The starting design was an 82-residue helical minibinder that lay with its third and fourth helices against pyridoxal phosphate homeostasis protein from Erwiniaceae. All structures and binding effects described here were computed, and none has been tested by experiment.

Target sequence: MKLIKYNLYNIWNQMTDMAHKCGRNPQEITLLAVSKNHSITAIKEAISAGQYSFGENYVQEGVEKIKILANPLLLWHFIGRVQSNKSRLISEYFDWCHTVSCYRIAHLLNKYRSCDQKPLNVLIQINISYEETKAGILLEDLPALVRDMNHFPRLKLRGLMAIPKEPKNNNSPVMEYQRLKNAFNQLKDDYPDLDTLSLGMSRDINDAIICGSTMVRIGTSIFGKRH

Starting binder sequence: MKEEELSEISPEELKKFSEEFQKSPPFRNIMKAAKRALRNSKGGLNSKYVKKLIKDAEKEAEEDLEEYLAYRVEKLREKKKQ

In silico complex, binder last:
């Protein structure tokens, strides 16, 4: 068995076990394979194992992979910082963007999404740690941006994304994740079609699942470290 | 999967693991991807290409059952050593 396939089986098994421990259906949790800095060959190995959803952080690298693979079975998620001058490429080539954090970016993504394409699935990124250097909006600004999303028919708001504070002194991200889950539940009162919480990476996957994540983002635990 | 590895699992375990595969992410992921791609291609120019990709992915999923069984046998061996 190739290493990438074995790693995927281990991660899927971990996700299934943790979901069962929480009384959750494992099928409600999606694995997103973070493929930044990994080769086309590595991605093909993951596809052969049954992985069809990939996350890319860098627009030019991601677009190149999408074009070369040319595989309509795949779903491509942009999970990096959206630069205004790259928003056209993101909107044209990706299926999801996790990192909407202001009206201007949403407007550009909507502008460049062709009416011949399905709407771009988007998540609003939340700066849940309140760190000034982190991307995303604060929770108090979320209601206004969600209302603004109604102006963008070529976008489909699916939910929220966050990256927790880097764990120093063994801090758990559970409180940050719980605050996000609570805000998500409140939004669903007015927006019942919201269905996605993009929370959790390799080091906090179990905490993210406990706190209601519907999508976890895993890179090196699948592909190994690059050389 | 080698014949010797298959002989290390009972017929009941083989049936259980095969049923687990049908519910597993590798199998379910291909089924979801296939349904989505077919919906998108019904109005598209590439329906023959999409059908070929799905057929190739289905063949790969059948081979994955043997690899899944080998993975499950290895996990049983690891538990028995604990």
């Amino acid at each position: 068995m190739k290493l990438i396939k074995y790693n995927l089986y281990n991660i899927w098994n971990q996700m299934t076990d943790m979901a069962h421990k929480c009384g959750r259906n494992p099928q409600e949790i999606t694995l997103l394979a973070v493929s930044k800095n990994h080769s086309i060959t590595a991605i093909k190995e993951a596809i052969s194992a049954g992985q069809y959803s990939f996350g890319e952080n860098y627009v030019q690298e991601g677009v190149e992979k999408i074009k070369i693979l040319a595989n309509p079975l795949l779903l491509w998620h942009f999970i990096g910082r959206v630069q205004s001058n790259k928003s056209r490429l993101i909107s044209e080539y990706f299926d999801w963007c996790h990192t909407v954090s202001c009206y201007r970016i949403a407007h550009l993504l909507n502008k460049y999404r062709s009416c011949d394409q399905k709407p771009l699935n988007v998540l609003i990124q939340i700066n849940i740690s309140y760190e000034e250097t982190k991307a995303g909006i604060l929770l108090e600004d979320l209601p206004a941006l969600v209302r603004d999303m109604n102006h963008f028919p070529r976008l489909k708001l699916r939910g929220l994304m966050a990256i927790p504070k880097e764990p120093k002194n063994n801090n758990s991200p559970v409180m940050e994740y719980q605050r996000l889950k609570n805000a998500f539940n409140q939004l669903k009162d007015d927006y019942p079609d919201l269905d996605t919480l993009s929370l959790g990476m390799s080091r906090d996957i179990n905490d993210a699942i406990i706190c209601g994540s519907t999508m976890v983002r895993i890179g090196t635990s699948i592909f190994g470290k690059r050389h | 999967m080698k014949e010797e590895e298959l002989s290390e699992i009972s017929p009941e375990e083989l049936k259980k693991f095969s049923e687990e595969f049908q519910k597993s992410p590798p199998f379910r992921n291909i089924m979801k991807a296939a349904k989505r791609a077919l919906r998108n291609s019904k109005g598209g120019l590439n329906s023959k290409y999409v059908k070929k990709l799905i057929k190739d992915a289905e063949k790969e999923a059948e081979e994955d059952l043997e690899e899944y069984l080998a993975y499950r046998v290895e996990k049983l061996r690891e538990k028995k050593k604990q």

Helix 3 ran from the target's Trp12 across Tyr52 to Leu73 and Leu75. Helix 4 stretched from the target's Pro72 past Ser48 to the helix bearing Lys5, Tyr6, Tyr9 and Asn10. Each trial altered the current lead, initially this design, and was judged against it.

Consider first p.Arg28Phe/p.Arg36Ala, which left predicted binding about the same. The binder gave up hydrogen bonds to the target's Gln27 and Leu73 backbone, although the new side chains still touched Gln27 and Leu75. Hydrogen bonds gained along helix 4 may have compensated. The lead was unchanged.

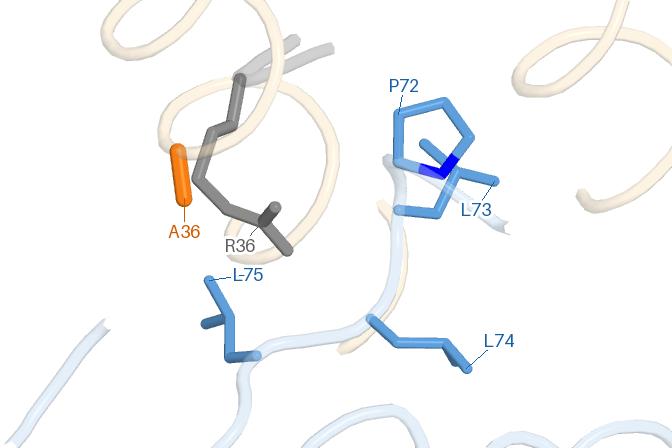
The p.Arg36Ala site beside target Leu73 and Leu75, with the old side chain gray, the new one orange and target residues blue. The close-ups each come from a single predicted structure, whose polar contacts are dashed; the discussion ignores those that don't recur across predictions.

Predicted affinity following p.Ala33Trp/p.Tyr71Ile fell sharply, and the model could not place the binder reliably. Binder Ala33 had fitted against target Tyr52 and Leu73, where tryptophan might have lacked room. Binder Tyr71 had rested on target Tyr6 and Tyr9 and hydrogen-bonded to Asn10, which an isoleucine side chain cannot do. Either replacement could have been responsible, and neither was kept.

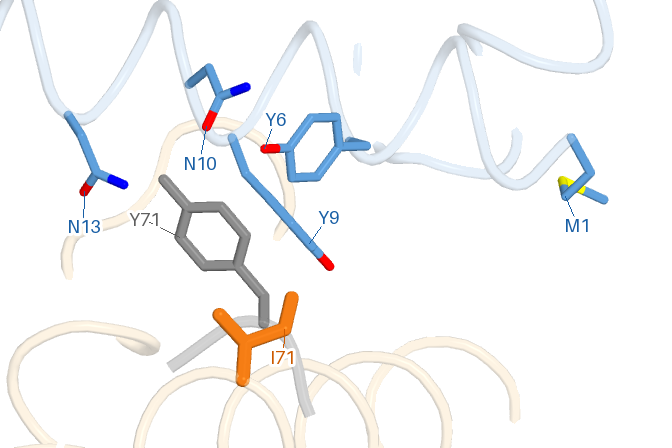
The p.Tyr71Ile site with target Tyr6, Tyr9 and Asn10.

A replacement in helix 3, p.Pro26Leu, greatly weakened modeled binding and was discarded. Binder Pro26 had lain against target Trp12, whereas the variant had no dependable docking position. Proline's compact ring may have suited the indole surface or set the local backbone shape.

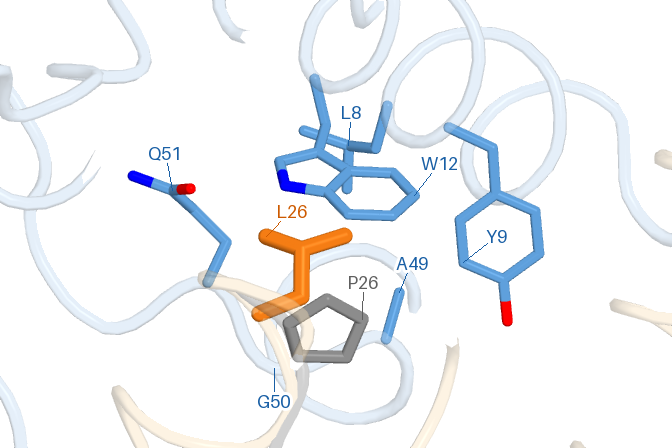
The p.Pro26Leu site with target Tyr9 and Trp12.

Next came p.Leu45Ala/p.Asp64Asn, which greatly improved predicted binding and became the current lead. Binder loop position 45 had no lasting target contact in either form. Binder Asp64 had formed a salt bridge with target Lys5, while asparagine hydrogen-bonded to both Lys5 and the Ser48 backbone. An amide can donate as well as accept hydrogen bonds, a plausible advantage here, although the replacements were not tested separately.

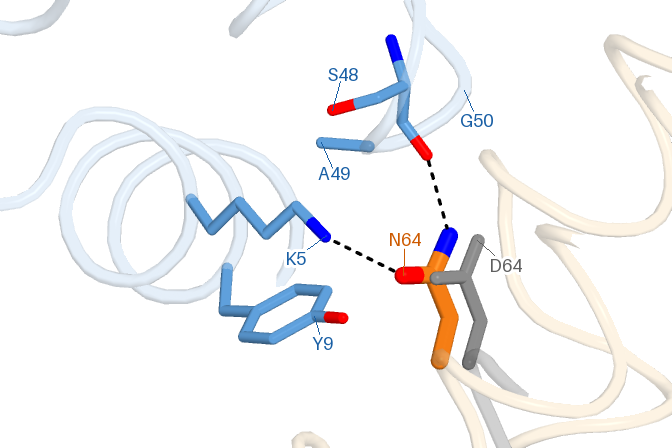
The p.Asp64Asn site with target Lys5 and Ser48.

Computed affinity after p.Pro25Gly/p.Glu60Leu/p.Glu67Lys/p.Ala70Glu dropped steeply. In the binder, Gly25 only grazed target Trp12, which proline had covered, and Lys67 put a positive charge where glutamate had paired with target Lys5. Leu60 still met target Ser48, and position 70 stayed clear of the interface. Lost packing and reversed charge were both plausible causes, and the set was dropped.

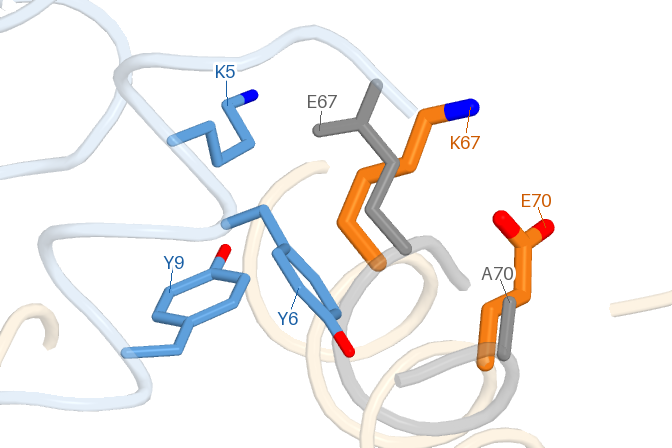
The p.Glu67Lys/p.Ala70Glu sites with target Lys5, Tyr6 and Tyr9.

In helix 3, p.Arg28Gln strengthened predicted binding and was carried forward. Arginine had leaned on target Gln27, which glutamine scarcely reached, so local contacts did not explain the gain. Elsewhere, binder Pro26 and Tyr71 picked up contacts with target Tyr9 as binder Tyr68 lost its own.

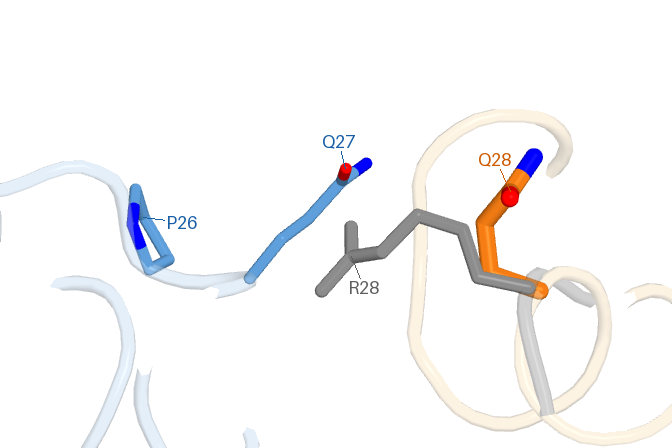
The p.Arg28Gln site with target Pro26 and Gln27.

Consider p.Glu67Asp, which made little difference to modeled binding and was not adopted. The shorter acid preserved the salt bridge to target Lys5 and also touched Met1, suggesting that either side-chain length could serve.

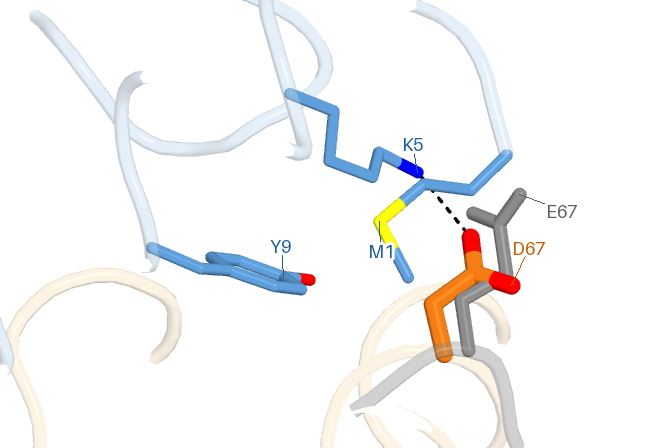
The p.Glu67Asp site with target Met1, Lys5 and Tyr9.

Predicted affinity following p.Val50Ser decreased, so valine stayed. It had offered a nonpolar surface to target Pro72, whereas the small, polar serine held no contact. Binder Tyr49 also lost its hydrogen bond to the target's Ala70 backbone, consistent with a looser fit along this loop.

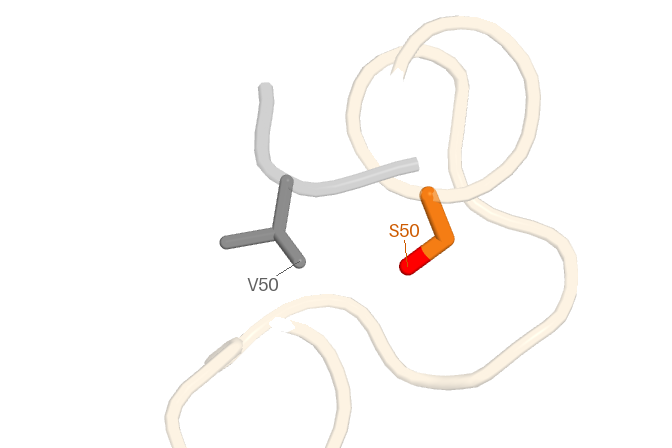
The p.Val50Ser site, with the old binder superposed on the new pose and no target residue near enough to draw.

A pair in helix 4, p.Ala61Gln/p.Glu67Asp, left computed binding essentially as it was. Binder Gln61 brushed target Ala49 and Gly50, which alanine had not engaged, and Asp67 paired with target Lys2 as well as Lys5. Binder Pro26 and Tyr71 lost contacts with target Tyr9, perhaps offsetting this. The current lead stood.

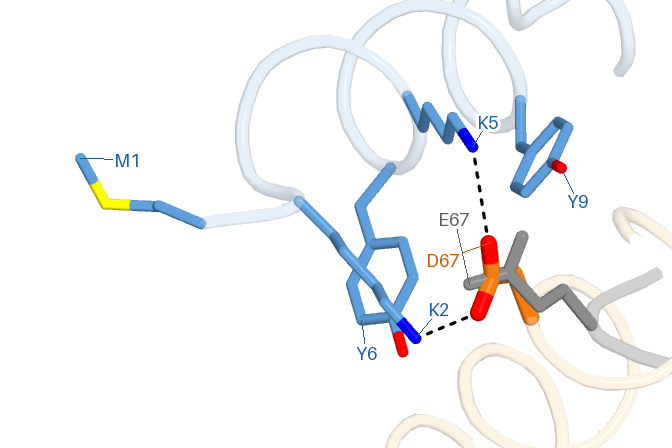
The p.Glu67Asp site with target Lys2 and Lys5.

Then came p.Asn29Gln/p.Ala37Val, which markedly worsened predicted binding and was set aside. Binder Asn29 had hydrogen-bonded to the target's Gly50 backbone, but the longer glutamine lay against Tyr52 instead. Binder Val37 pressed on target Pro72 and Leu73, which alanine had only skimmed, while binder Val50 lost hold of Pro72. The missing bond or crowding at the loop could have accounted for the decline.

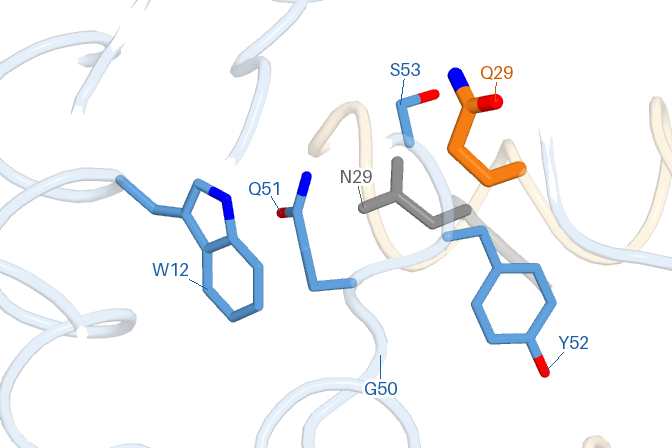
The p.Asn29Gln site with target Gly50, Gln51 and Tyr52.

Modeled affinity after p.Pro25Val/p.Lys32Asn/p.Tyr71Ser/p.Arg72Tyr was far lower, and none was retained. Binder Val25 still met target Trp12, and positions 32 and 72 had offered little or no contact. Ser71, however, lost all of tyrosine's contacts with target Tyr6, Tyr9 and Asn10. Removing that ring was a likely contributor, though it was not isolated.

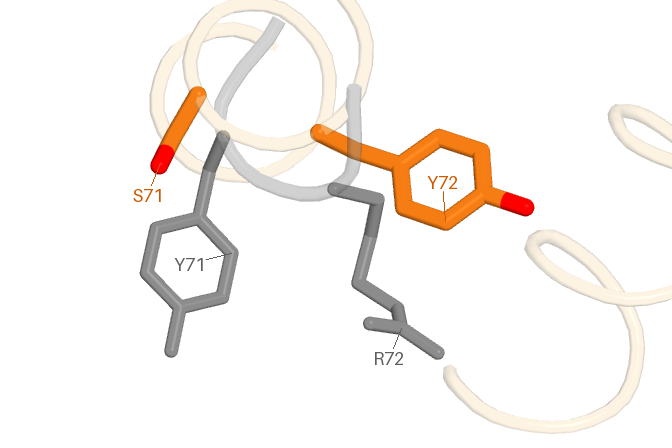
The p.Tyr71Ser/p.Arg72Tyr sites, with the old binder superposed on the new pose and no target residue near enough to draw.

Within helix 3, p.Ile30Met left predicted binding much the same and did not displace the current lead. Methionine lay against target Tyr52 as isoleucine had, suggesting that the ring accepted either hydrophobic shape.

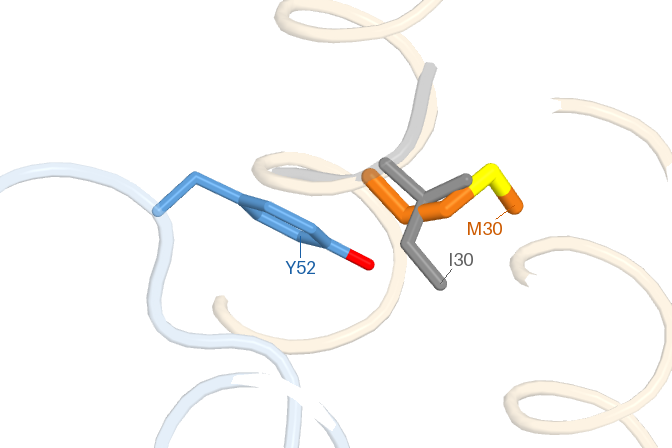
The p.Ile30Met site with target Tyr52.

Consider p.Ile30Met/p.Asn40Arg/p.Ala61Gln/p.Glu67Asp, which improved computed binding and became the current lead. Binder Asn40 had hardly reached target Lys118, whereas arginine lay along it and, despite their like charges, formed a salt bridge with target Asp95. Binder Gln61 hydrogen-bonded to the target's Ser48 backbone, while Met30 and Asp67 preserved contacts with target Tyr52 and Lys5. Those three replacements had been neutral earlier, which pointed toward Arg40, but a combined effect remained possible.

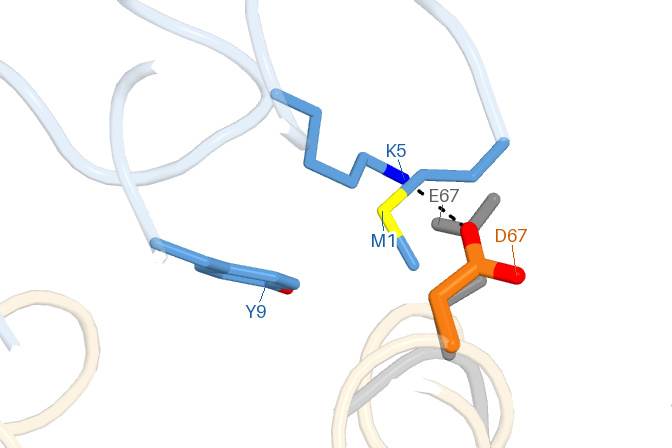
The p.Glu67Asp site with target Met1, Lys5 and Tyr9.

Predicted affinity following p.Met30Val/p.Asn64Glu/p.Tyr68Glu/p.Lys75Gln decreased greatly. Binder Val30 still touched target Tyr52, but Glu64 exchanged asparagine's hydrogen bonds, including that to the target's Ser48 backbone, for a salt bridge with Lys5. Binder Glu68 abandoned target Tyr9, and Gln75 lost lysine's bonds to target Tyr6 and Asn10. With so much of helix 4 disturbed, no single cause could be assigned. The set was discarded.

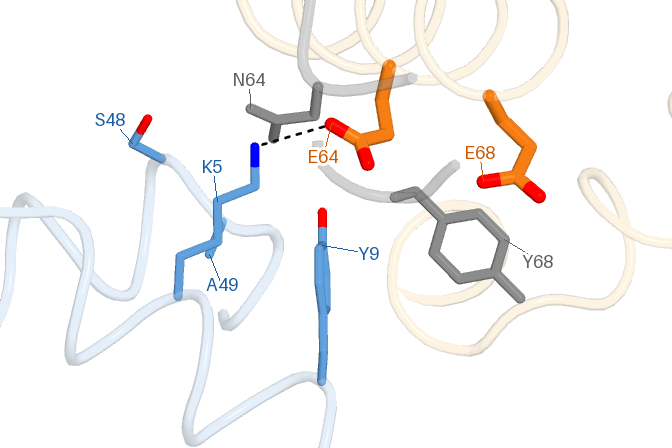
The p.Asn64Glu/p.Tyr68Glu sites with target Lys5, Tyr9 and Ser48.

A loop replacement, p.Ile9Leu, had no appreciable effect on modeled binding and was not kept. Neither side chain engaged the target, as fitted a conservative exchange outside the interface.

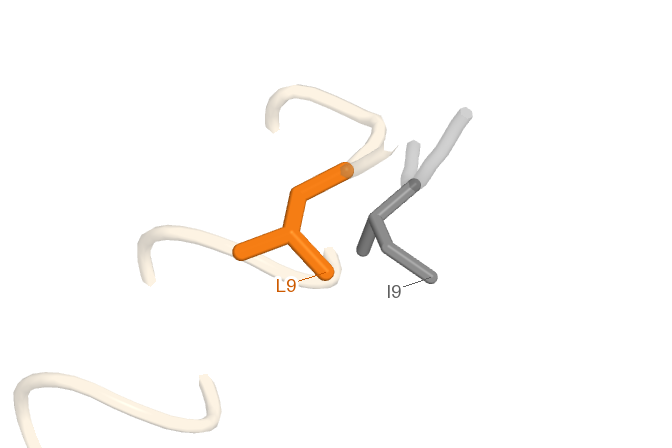
The p.Ile9Leu site, with no target residue near enough to draw.

Next was p.Asp67Met, which worsened predicted binding, so aspartate remained. Methionine still touched target Lys5 but could not form the salt bridge, and it lost contact with target Met1. Since glutamate and aspartate had performed alike, negative charge appeared to be what this position supplied.

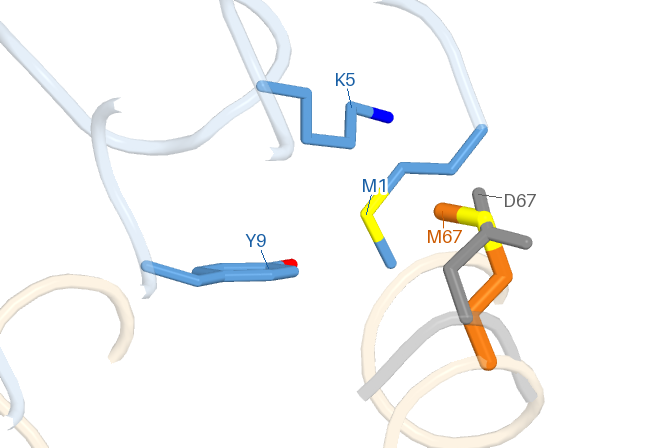
The p.Asp67Met site with target Met1, Lys5 and Tyr9.

Computed affinity after p.Asn64Tyr fell substantially, and asparagine was retained. Tyrosine contacted target Lys5, Ser48 and Ala49 and bonded to the backbone of the latter two, but lost the hydrogen bond to Lys5. The binder's neighboring Gln61, Asp67 and Tyr68 all lost contacts, suggesting that the bulky ring disturbed the surrounding fit.

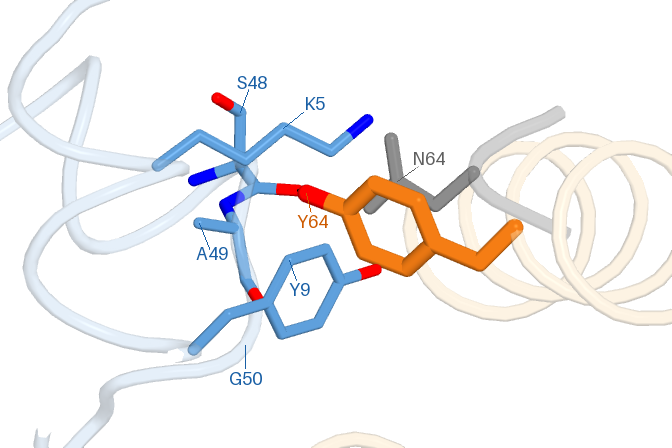
The p.Asn64Tyr site with target Lys5, Ser48 and Ala49.

In helix 4, p.Leu53Ala/p.Glu60Gln left predicted binding about level, and the current lead stood. Binder Ala53 no longer reached target Asn71 but still met Pro72 and Leu73, while Gln60 touched target Ser48 as glutamate had. Neither leucine's bulk nor glutamate's charge seemed essential.

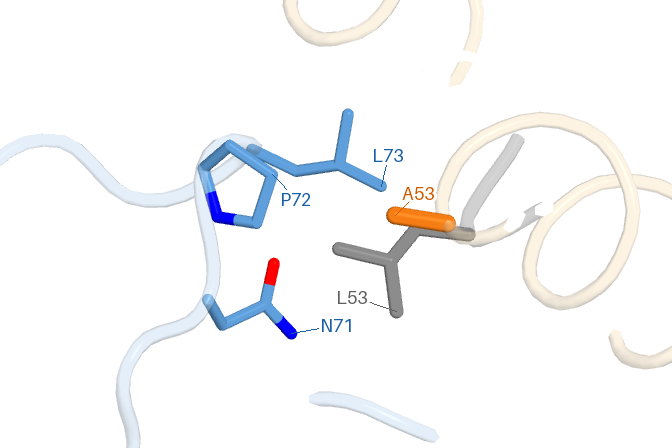
The p.Leu53Ala site with target Asn71, Pro72 and Leu73.

The best design overall therefore carried p.Arg28Gln/p.Ile30Met/p.Asn40Arg/p.Leu45Ala/p.Ala61Gln/p.Asp64Asn/p.Glu67Asp. Its interface was modeled with confidence, and it was predicted to bind far better than the starting design.

Final binder sequence: MKEEELSEISPEELKKFSEEFQKSPPFQNMMKAAKRALRRSKGGANSKYVKKLIKDAEKEQEENLEDYLAYRVEKLREKKKQ

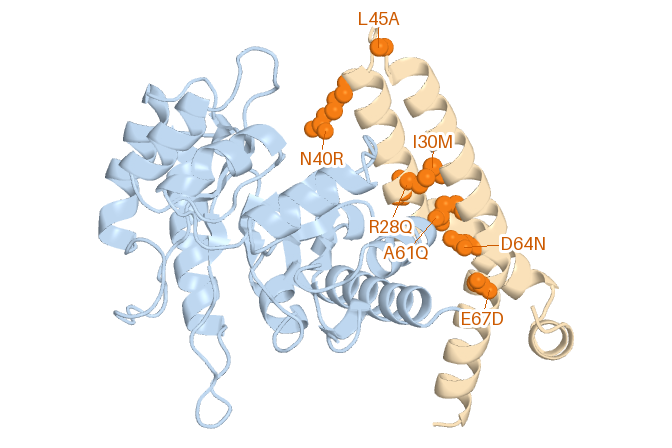
The final complex, with the target pale blue, the binder pale orange and side chains that differ from the start shown as orange spheres.

Taken together, the predictions favored compact nonpolar side chains on the target's exposed rings: binder Pro26 against Trp12, Val50 against Pro72, and isoleucine or methionine at 30 against Tyr52. Around the target's Lys5 and Ser48, they favored an acid at binder position 67 and a small amide at 64. Glutamine was preferred to arginine at 28, for no evident reason.

Evidence from grouped replacements, and thus less certain, supported binder Tyr71 and Lys75 against the target's Tyr6 and Asn10, Tyr68 against Tyr9, Asn29 at the Gly50 backbone, Arg40 toward Asp95, and alanine at 33 and 37. The predictions argued against leucine at binder position 26, serine at 50, a bulky ring at 64 and loss of the negative charge at 67.